# Reshaping a minibinder for a DUF541 protein from Lautropia mirabilis

Target, a DUF541 domain-containing protein: MALYNAFPLNMANAASRPANQPRQGSGLRNTTRLLAGLLTAGSASAWAAGPSVDLEASVSQQFPNDQMRVQLVKESRGHTIETLNAQVIEAINQALEKARTAPTVKAYANGINTHQEWNKNGEPDGWEVRGSLVLEGTDTAAVAHLAGQLASTLQLDGVTYQLSTARRHAEENNLIQQAADAFRARAHATATAFGYKSYEIKQFRLDSNHRSDSDSIGAYAVLASRSIESDRQRPSVPGEGGDTTITLTVRGTIELR

Starting binder: MNLTYKQKLKLRIYKEFLKAAKKEFPKQITDEVVEELIEEFIEELKKNDSDFVPVNKLILIKN

Predicted complex (target, then binder):
Amino acid sequence: MALYNAFPLNMANAASRPANQPRQGSGLRNTTRLLAGLLTAGSASAWAAGPSVDLEASVSQQFPNDQMRVQLVKESRGHTIETLNAQVIEAINQALEKARTAPTVKAYANGINTHQEWNKNGEPDGWEVRGSLVLEGTDTAAVAHLAGQLASTLQLDGVTYQLSTARRHAEENNLIQQAADAFRARAHATATAFGYKSYEIKQFRLDSNHRSDSDSIGAYAVLASRSIESDRQRPSVPGEGGDTTITLTVRGTIELR
Amino acid sequence: MNLTYKQKLKLRIYKEFLKAAKKEFPKQITDEVVEELIEEFIEELKKNDSDFVPVNKLILIKN
Repeated sequence: MALYNAFPLNMANAASRPANQPRQGSGLRNTTRLLAGLLTAGSASAWAAGPSVDLEASVSQQFPNDQMRVQLVKESRGHTIETLNAQVIEAINQALEKARTAPTVKAYANGINTHQEWNKNGEPDGWEVRGSLVLEGTDTAAVAHLAGQLASTLQLDGVTYQLSTARRHAEENNLIQQAADAFRARAHATATAFGYKSYEIKQFRLDSNHRSDSDSIGAYAVLASRSIESDRQRPSVPGEGGDTTITLTVRGTIELR
Repeated sequence: MNLTYKQKLKLRIYKEFLKAAKKEFPKQITDEVVEELIEEFIEELKKNDSDFVPVNKLILIKN
């Protein structure tokens, strides 16, 4: 389902002269075609401009997720916020130190949050401090193993598969030519449908988005299995992490000529 | 100032449009013209944080 909206065009400068009308442009057609950008300072450019059209073209492709991401948390509850913060910070720092034993795993603290707790009667009932740690890497066995080692002091809060930033950037670059070609094909079809022989691209923007369809229940099961089977290495199943869809959209304004 | 990742992707798209235009008009769109157009586009990328980037005088014709 297309979610992109075209930006409004400036309609004040639109010329309503279709290219199929006989214009004294047979000699100017060679000039316009050959030197449109270089010789259009004359009146032929101002008089030959056709309508402006907004259009877009998209390309999409799925790529297998290559990176496991595990979120772990430490929660402390009590009545003295400073003590709770110290407990959470110490647990996260100890986990980060342990993560140094797994150099293929990126580990980082992902924030500390404090909130008031309430009992069933809606009355204040102390505080909770929650610290978050993330492990991520393309070596999913190493990520799972480290997560299992940390499970004695932190609680598992989430497991997903995702496309690593490096892979996403590489695949976006690989899609660029297809996105440009799709836009040009759309522009050509539009010009032809309105009876014009050419078009000029006046402006464009590029939008990139991605969406992972990773099953977090399945990812959690893989993590649990790999962290428990310390005596056996289980090979990864192809496709176990789901896919990420990358979509590139080129939006632009063309002027028909 | 270095281009951001998003700006680099926009430049890549523009270069594809230039490649197609040069194929259509090789005598008018020389290597020197391409270099000038790329420099102008980079200045437009740096000058404005706008999502839309203007394209100066590029006509793409399908034969």

The site pairs a target helix, running from His169 to His188, with a neighboring strand, Ser198 to Leu206. The 63-residue binder lays its first helix against both, while its C-terminal stretch makes backbone hydrogen bonds along the strand. Any residue numbered above 63 belongs to the target.

All structures and binding effects here are computed rather than measured. Each design makes substitutions in the reference, the best binder up to that point.

## Design 1: p.Gln28Leu

The binder's Gln28 sits in a loop, with no steady target contact. The change to leucine is predicted to hurt binding badly, and no reliable pose emerges. The contacts do not explain why.

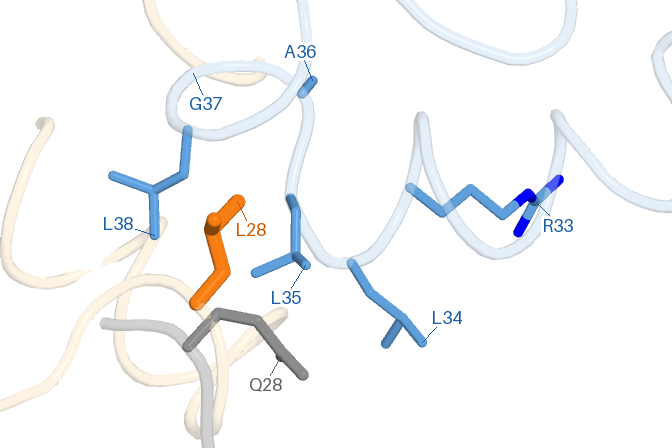
p.Gln28Leu overlaid on the reference pose near target Arg33 to Leu38, with the old side chain gray, the new one orange and target residues blue. Each close-up shows one of several predicted models, with close polar atoms joined by dashes; the text counts only contacts that most of the models share.

## Design 2: p.Asn63Ala

Asn63, the binder's last residue, has no lasting partner on the target. The alanine variant is predicted to bind more strongly than the reference, and replaces it. Ala63 rests against Lys197 and forms a backbone hydrogen bond with it, while binder Leu60 gains contact with Ser198. A smaller side chain may let the tail settle along the strand.

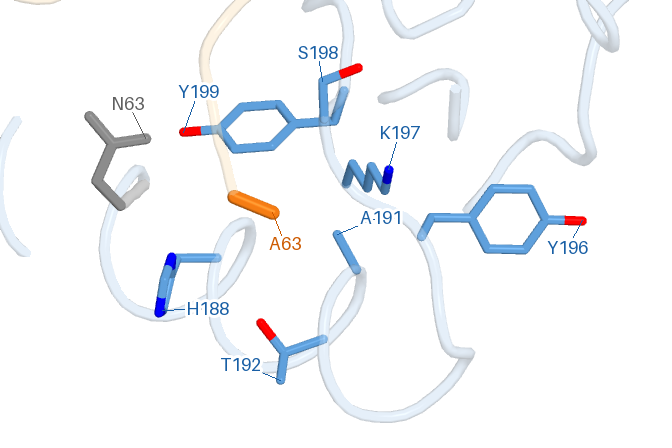
p.Asn63Ala with target His188, Lys197, Ser198 and Tyr199.

## Design 3: p.Phe52Tyr

Loop residue Phe52 lies against Gln203, Phe204, Arg205 and Arg251. With tyrosine here, the predicted outcome is an improvement, and the substitution is kept. The pose shifts, and the ring retains these partners except Arg251. A hydroxyl may suit such polar surroundings, though no new hydrogen bond appears.

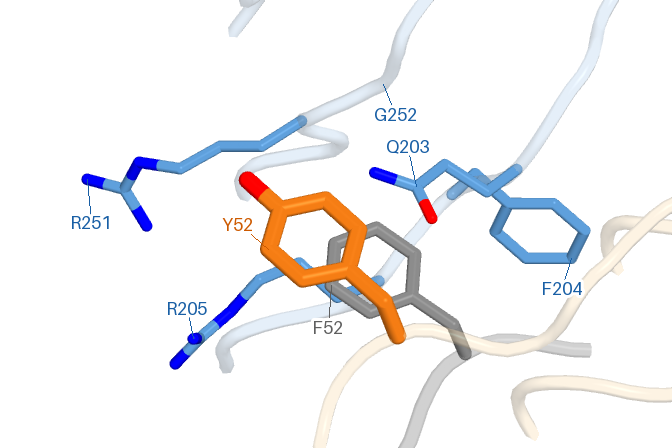
p.Phe52Tyr with target Gln203, Phe204, Arg205 and Arg251.

## Design 4: p.Glu36Asp/p.Pro54Glu/p.Leu60Val

Glu36, in the second helix, has no steady contact, and Pro54 only brushes Lys202 and Gln203. Leu60 packs against Tyr199 and Ile201 and bonds to Tyr199 backbone to backbone. In the model, this form performs worse than the reference.

The pose moves, and Val60 merely grazes Ser198 and Tyr199, losing the hydrogen bond. Asp36 and Glu54 add no contacts. Valine's shorter reach is a plausible cause, but it is not tested alone.

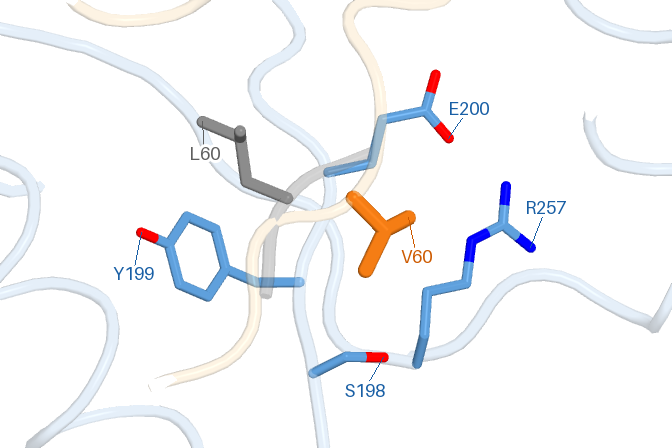
p.Leu60Val with target Ser198, Tyr199 and Glu200.

## Design 5: p.Ile59Phe

Ile59, in the binder's strand, rests on Glu200. Phenylalanine is predicted to reduce affinity sharply. The binder adopts a different pose, with Phe59 against Leu156, outside the original site. The bulky ring may be hard to accommodate where the strands pair.

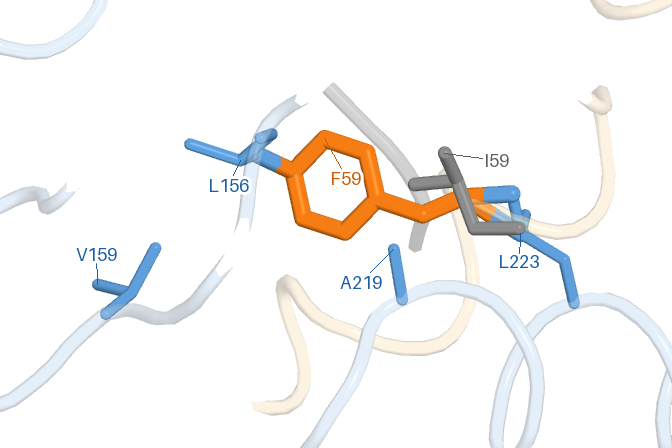
p.Ile59Phe with target Leu156, Val159, Ala219 and Leu223.

## Design 6: p.Val55Phe

Loop residue Val55 contacts Ile201, Lys202 and Phe204, with a backbone hydrogen bond to Lys202. When phenylalanine is modeled here, the complex is greatly destabilized. Phe55 only skims Lys202 in a shifted pose, and both its backbone bond and that of binder Val53 to Phe204 disappear. The ring probably keeps the two backbones apart.

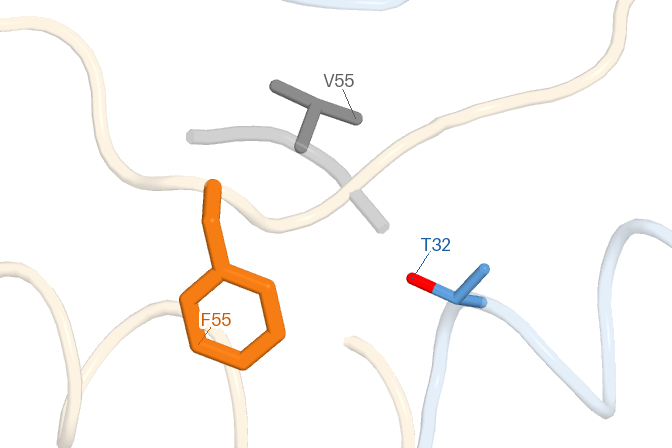
p.Val55Phe with target Thr32.

## Design 7: p.Tyr5His/p.Lys10Met/p.Leu58Ile

In the first helix, Tyr5 packs against and hydrogen bonds with His169 and Glu172, while Lys10 grazes Phe204 and Leu206. Leu58 pairs with the backbone of Ile201. The combined change is predicted to help binding, and all three substitutions carry forward.

In a shifted pose, His5 keeps the His169 packing and the Glu172 bond, and Ile58 keeps the backbone pairing. Met10 now lies against Phe204, Arg205 and Leu206. Binder Lys6 gains a bond to Leu206's backbone, though it nears the like-charged Arg205, and Arg12 loses its bond to Asn173. Methionine plausibly suits this greasy patch better than lysine, but no single substitution can take the credit.

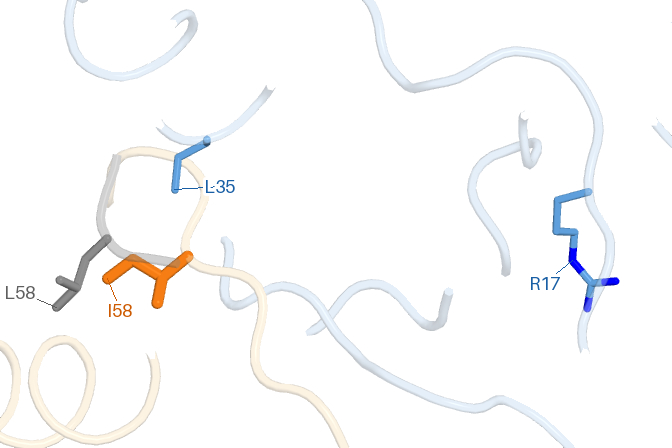
p.Leu58Ile with target Arg17 and Leu35.

## Design 8: p.Leu9Ser/p.Glu16Ser/p.Phe25Tyr

In the first helix, Leu9 nestles among Glu172, Asn173, Ile176 and Leu206, and Glu16 touches Gln177 and Ala180, near the like-charged Asp181. Loop residue Phe25 has no steady contact. This variant is predicted to bind far less strongly than the reference, and the model finds no convincing pose. Two small serines may strip too much packing from the helix, although the three effects cannot be separated.

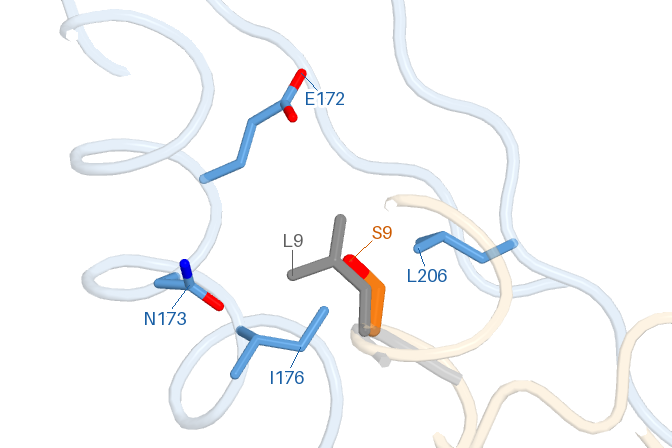
p.Leu9Ser overlaid on the reference pose, with target Glu172, Asn173, Ile176 and Leu206.

## Design 9: p.Tyr52Glu/p.Ile61Asn/p.Lys62Gln

In the current reference, Tyr52 covers Gln203, Phe204, Arg205 and Arg251. Ile61 brushes Lys197 and Ser198, and Lys62 brushes Lys197. The computed outcome for binding is a decline.

The pose shifts. Glu52 hydrogen bonds to Gln203 but leaves Phe204 and Arg251, Asn61 pairs with Tyr199's backbone, and Gln62 makes only glancing contacts. Binder Asp51 loses its salt bridge to Arg205. The new polar bonds may not repay the loss of that bridge and the ring.

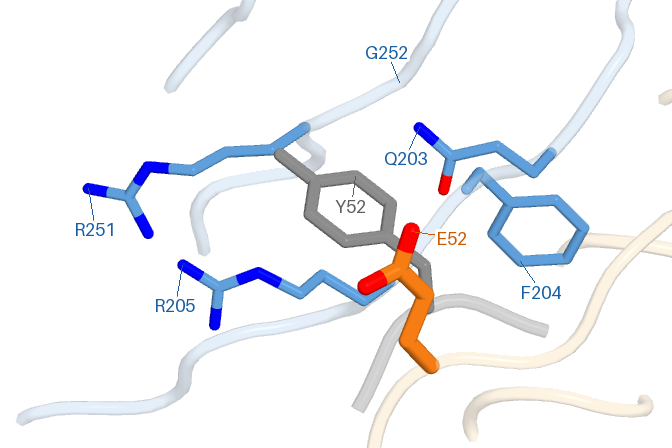
p.Tyr52Glu with target Gln203, Phe204, Arg205 and Arg251.

## Design 10: p.Ile13Leu

Ile13, in the first helix, contacts Ile176, Phe204 and Leu206. The leucine form is predicted to perform on a par with the reference, which stays in place. Leu13 also reaches Ala180 and Val250, while binder Lys6 loses its bond to Leu206. This hydrophobic pocket seems to accept either isomer.

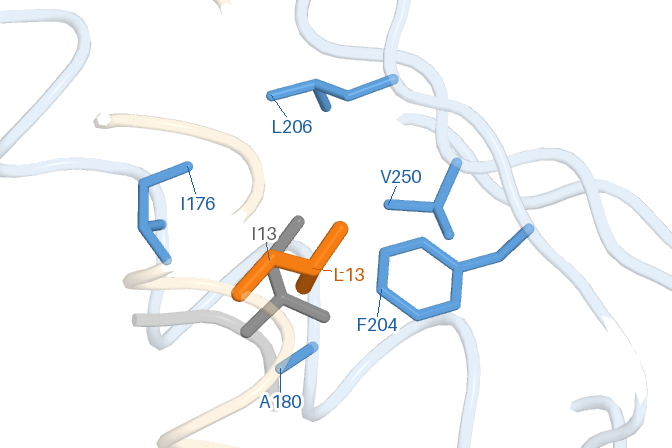
p.Ile13Leu with target Ile176, Ala180, Phe204, Leu206 and Val250.

## Design 11: p.Arg12Lys

Helix residue Arg12 leans on Ile176. Lysine is predicted to preserve affinity, so the reference stands. Lys12 makes the same contact, and binder Ala63 picks up a hydrogen bond to His188. Both long side chains probably offer Ile176 a similar hydrocarbon stem.

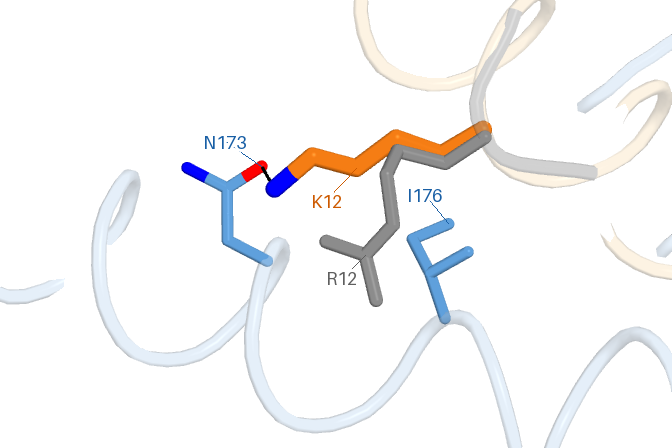
p.Arg12Lys with target Asn173 and Ile176.

## Design 12: p.Phe17Ile

From the first helix, Phe17 reaches between the target's helix and strand, touching Ala180, Phe183, Arg184, Ile201 and Phe204. With isoleucine, the modeled complex is severely destabilized. Ile17 retains only Ile201, the pose moves, and binder Met10 slips off Leu206. A shorter, branched side chain apparently cannot fill the space the ring occupies.

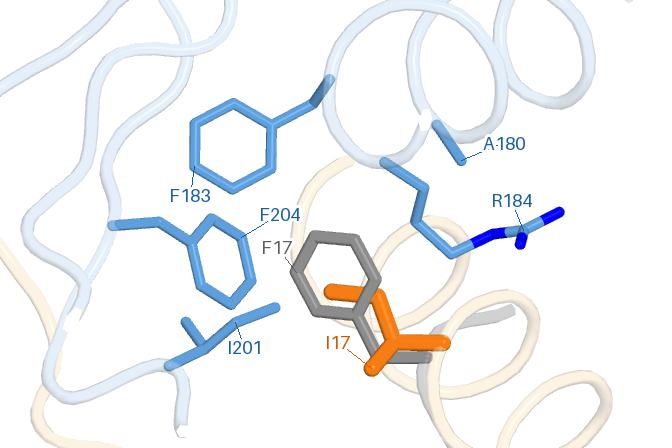
p.Phe17Ile with target Ala180, Phe183, Arg184, Ile201 and Phe204.

## Design 13: p.Glu44Gln/p.Ser50Gln/p.Val55Ile

Glu44, in the second helix, has no steady partner, and loop residue Ser50 grazes Arg205. Val55 sits against Ile201, Lys202 and Phe204. The change is predicted to hurt binding.

Neither glutamine holds a contact, while Ile55 keeps valine's partners and backbone bond. In the shifted pose, binder Ile59 gains a backbone bond to Ile201, but Tyr52 leaves Phe204 and Arg251. Extra bulk at 55 may nudge the loop, echoing design 6, though the glutamines could contribute.

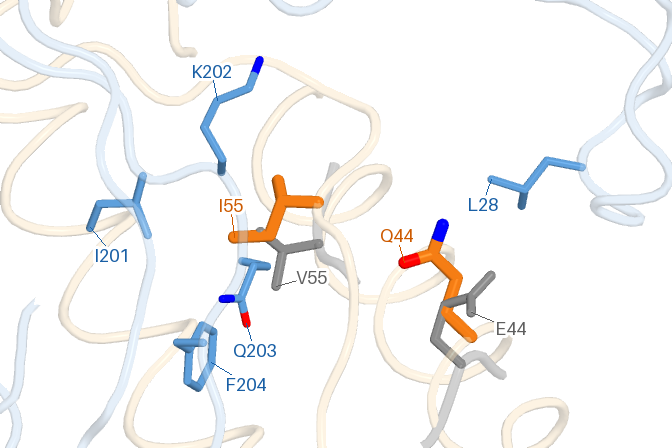
p.Val55Ile and p.Glu44Gln with target Leu28 and Ile201 to Phe204.

## Design 14: p.Leu9Ala

Leu9 bridges Glu172, Asn173 and Ile176 on the target's helix and Leu206 on its strand. The alanine variant is predicted to bind much more weakly than the reference, with no dependable pose. Shortening this one side chain is enough, suggesting that leucine's hydrophobic bulk anchors the helix. That also fits the serine in design 8.

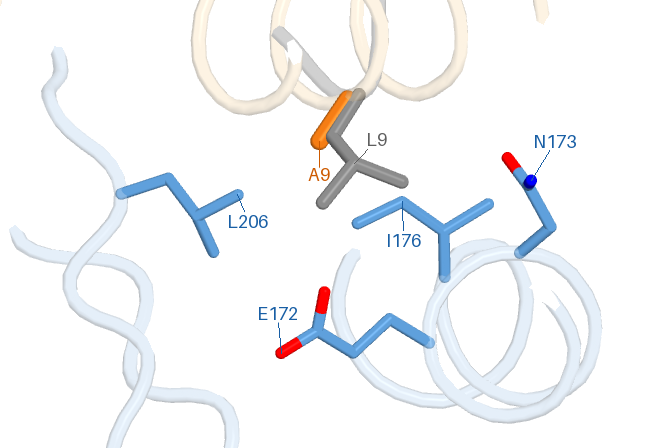
p.Leu9Ala overlaid on the reference pose, with target Glu172, Asn173, Ile176 and Leu206.

## Design 15: p.Asn2Lys/p.Arg12Lys/p.Ile13Leu

Asn2, near the N-terminus, has no steady contact. Arg12 and Ile13 share Ile176, and Ile13 also meets Phe204 and Leu206. The predicted outcome is essentially no change, and the reference remains. Lys2 finds no partner, Lys12 bonds to Asn173's backbone, and Leu13 again reaches Ala180 and Val250. The conservative swaps seem as tolerable together as apart.

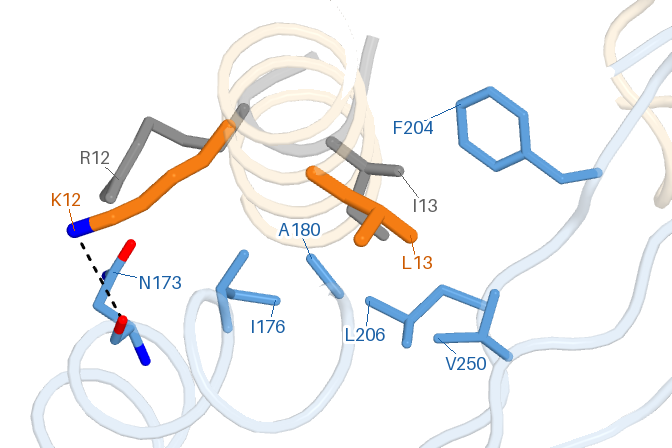
p.Ile13Leu and p.Arg12Lys with target Asn173, Ile176, Ala180, Phe204, Leu206 and Val250.

## Design 16: p.Arg12Lys/p.Asn56Lys/p.Ile61Glu

Arg12 rests on Ile176, loop residue Asn56 skims Ile201, and Ile61 skims Lys197 and Ser198. In the model, this form performs about as well as the reference and is not adopted. The pose shifts and Lys12 bonds to Asn173's backbone, while Lys56 and Glu61 hold no contacts. The light touches they give up probably matter little.

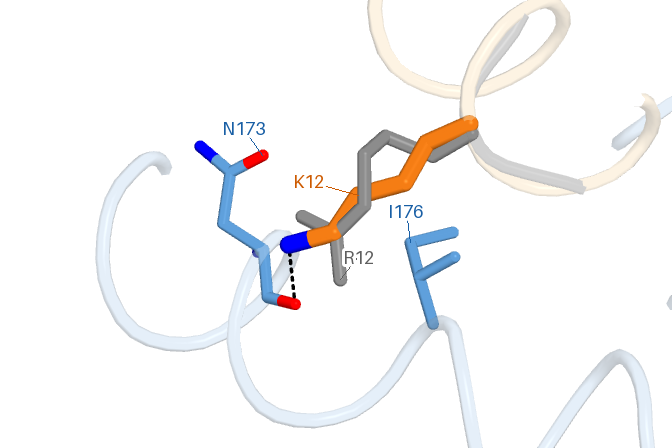
p.Arg12Lys with target Asn173 and Ile176.

## What this target wants from a binder

The best binder is design 7, carrying p.Tyr5His/p.Lys10Met/p.Phe52Tyr/p.Leu58Ile/p.Asn63Ala. It is predicted to bind far better than the starting sequence, through a confidently modeled interface.

Final binder: MNLTHKQKLMLRIYKEFLKAAKKEFPKQITDEVVEELIEEFIEELKKNDSDYVPVNKIILIKA

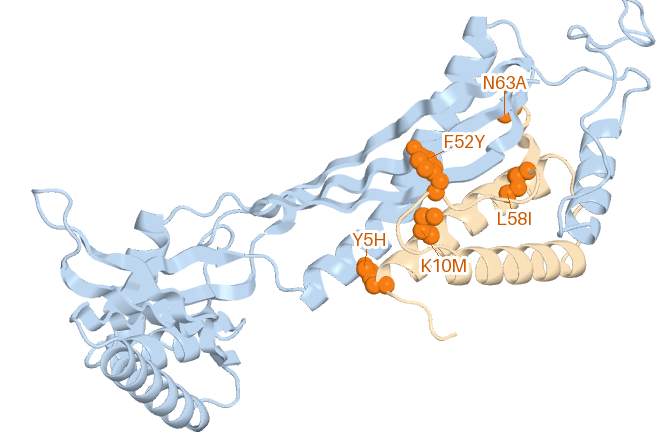
The final complex, with the target pale blue, the binder pale orange and side chains that differ from the start as orange spheres.

The predictions favor a hydrophobic helix face against the target's Ile176, Ala180, Phe204 and Leu206. On the binder, that means leucine at 9, phenylalanine at 17 and either isoleucine or leucine at 13. Position 12 takes arginine or lysine. Met10 is favored in combination with His5 and Ile58.

They also favor close backbone pairing along the target's strand, through binder positions 53, 55, 58 and 60. The preferred side chains in this stretch are a compact valine at 55, isoleucine at 59 and probably leucine at 60. Tyrosine at 52, beside the Asp51 salt bridge to Arg205, and a small alanine at 63 complete the preferred set.

The predictions argue against shrinking binder positions 9 or 17, putting phenylalanine at 55 or 59, and placing leucine at 28, even though that position makes no steady contact.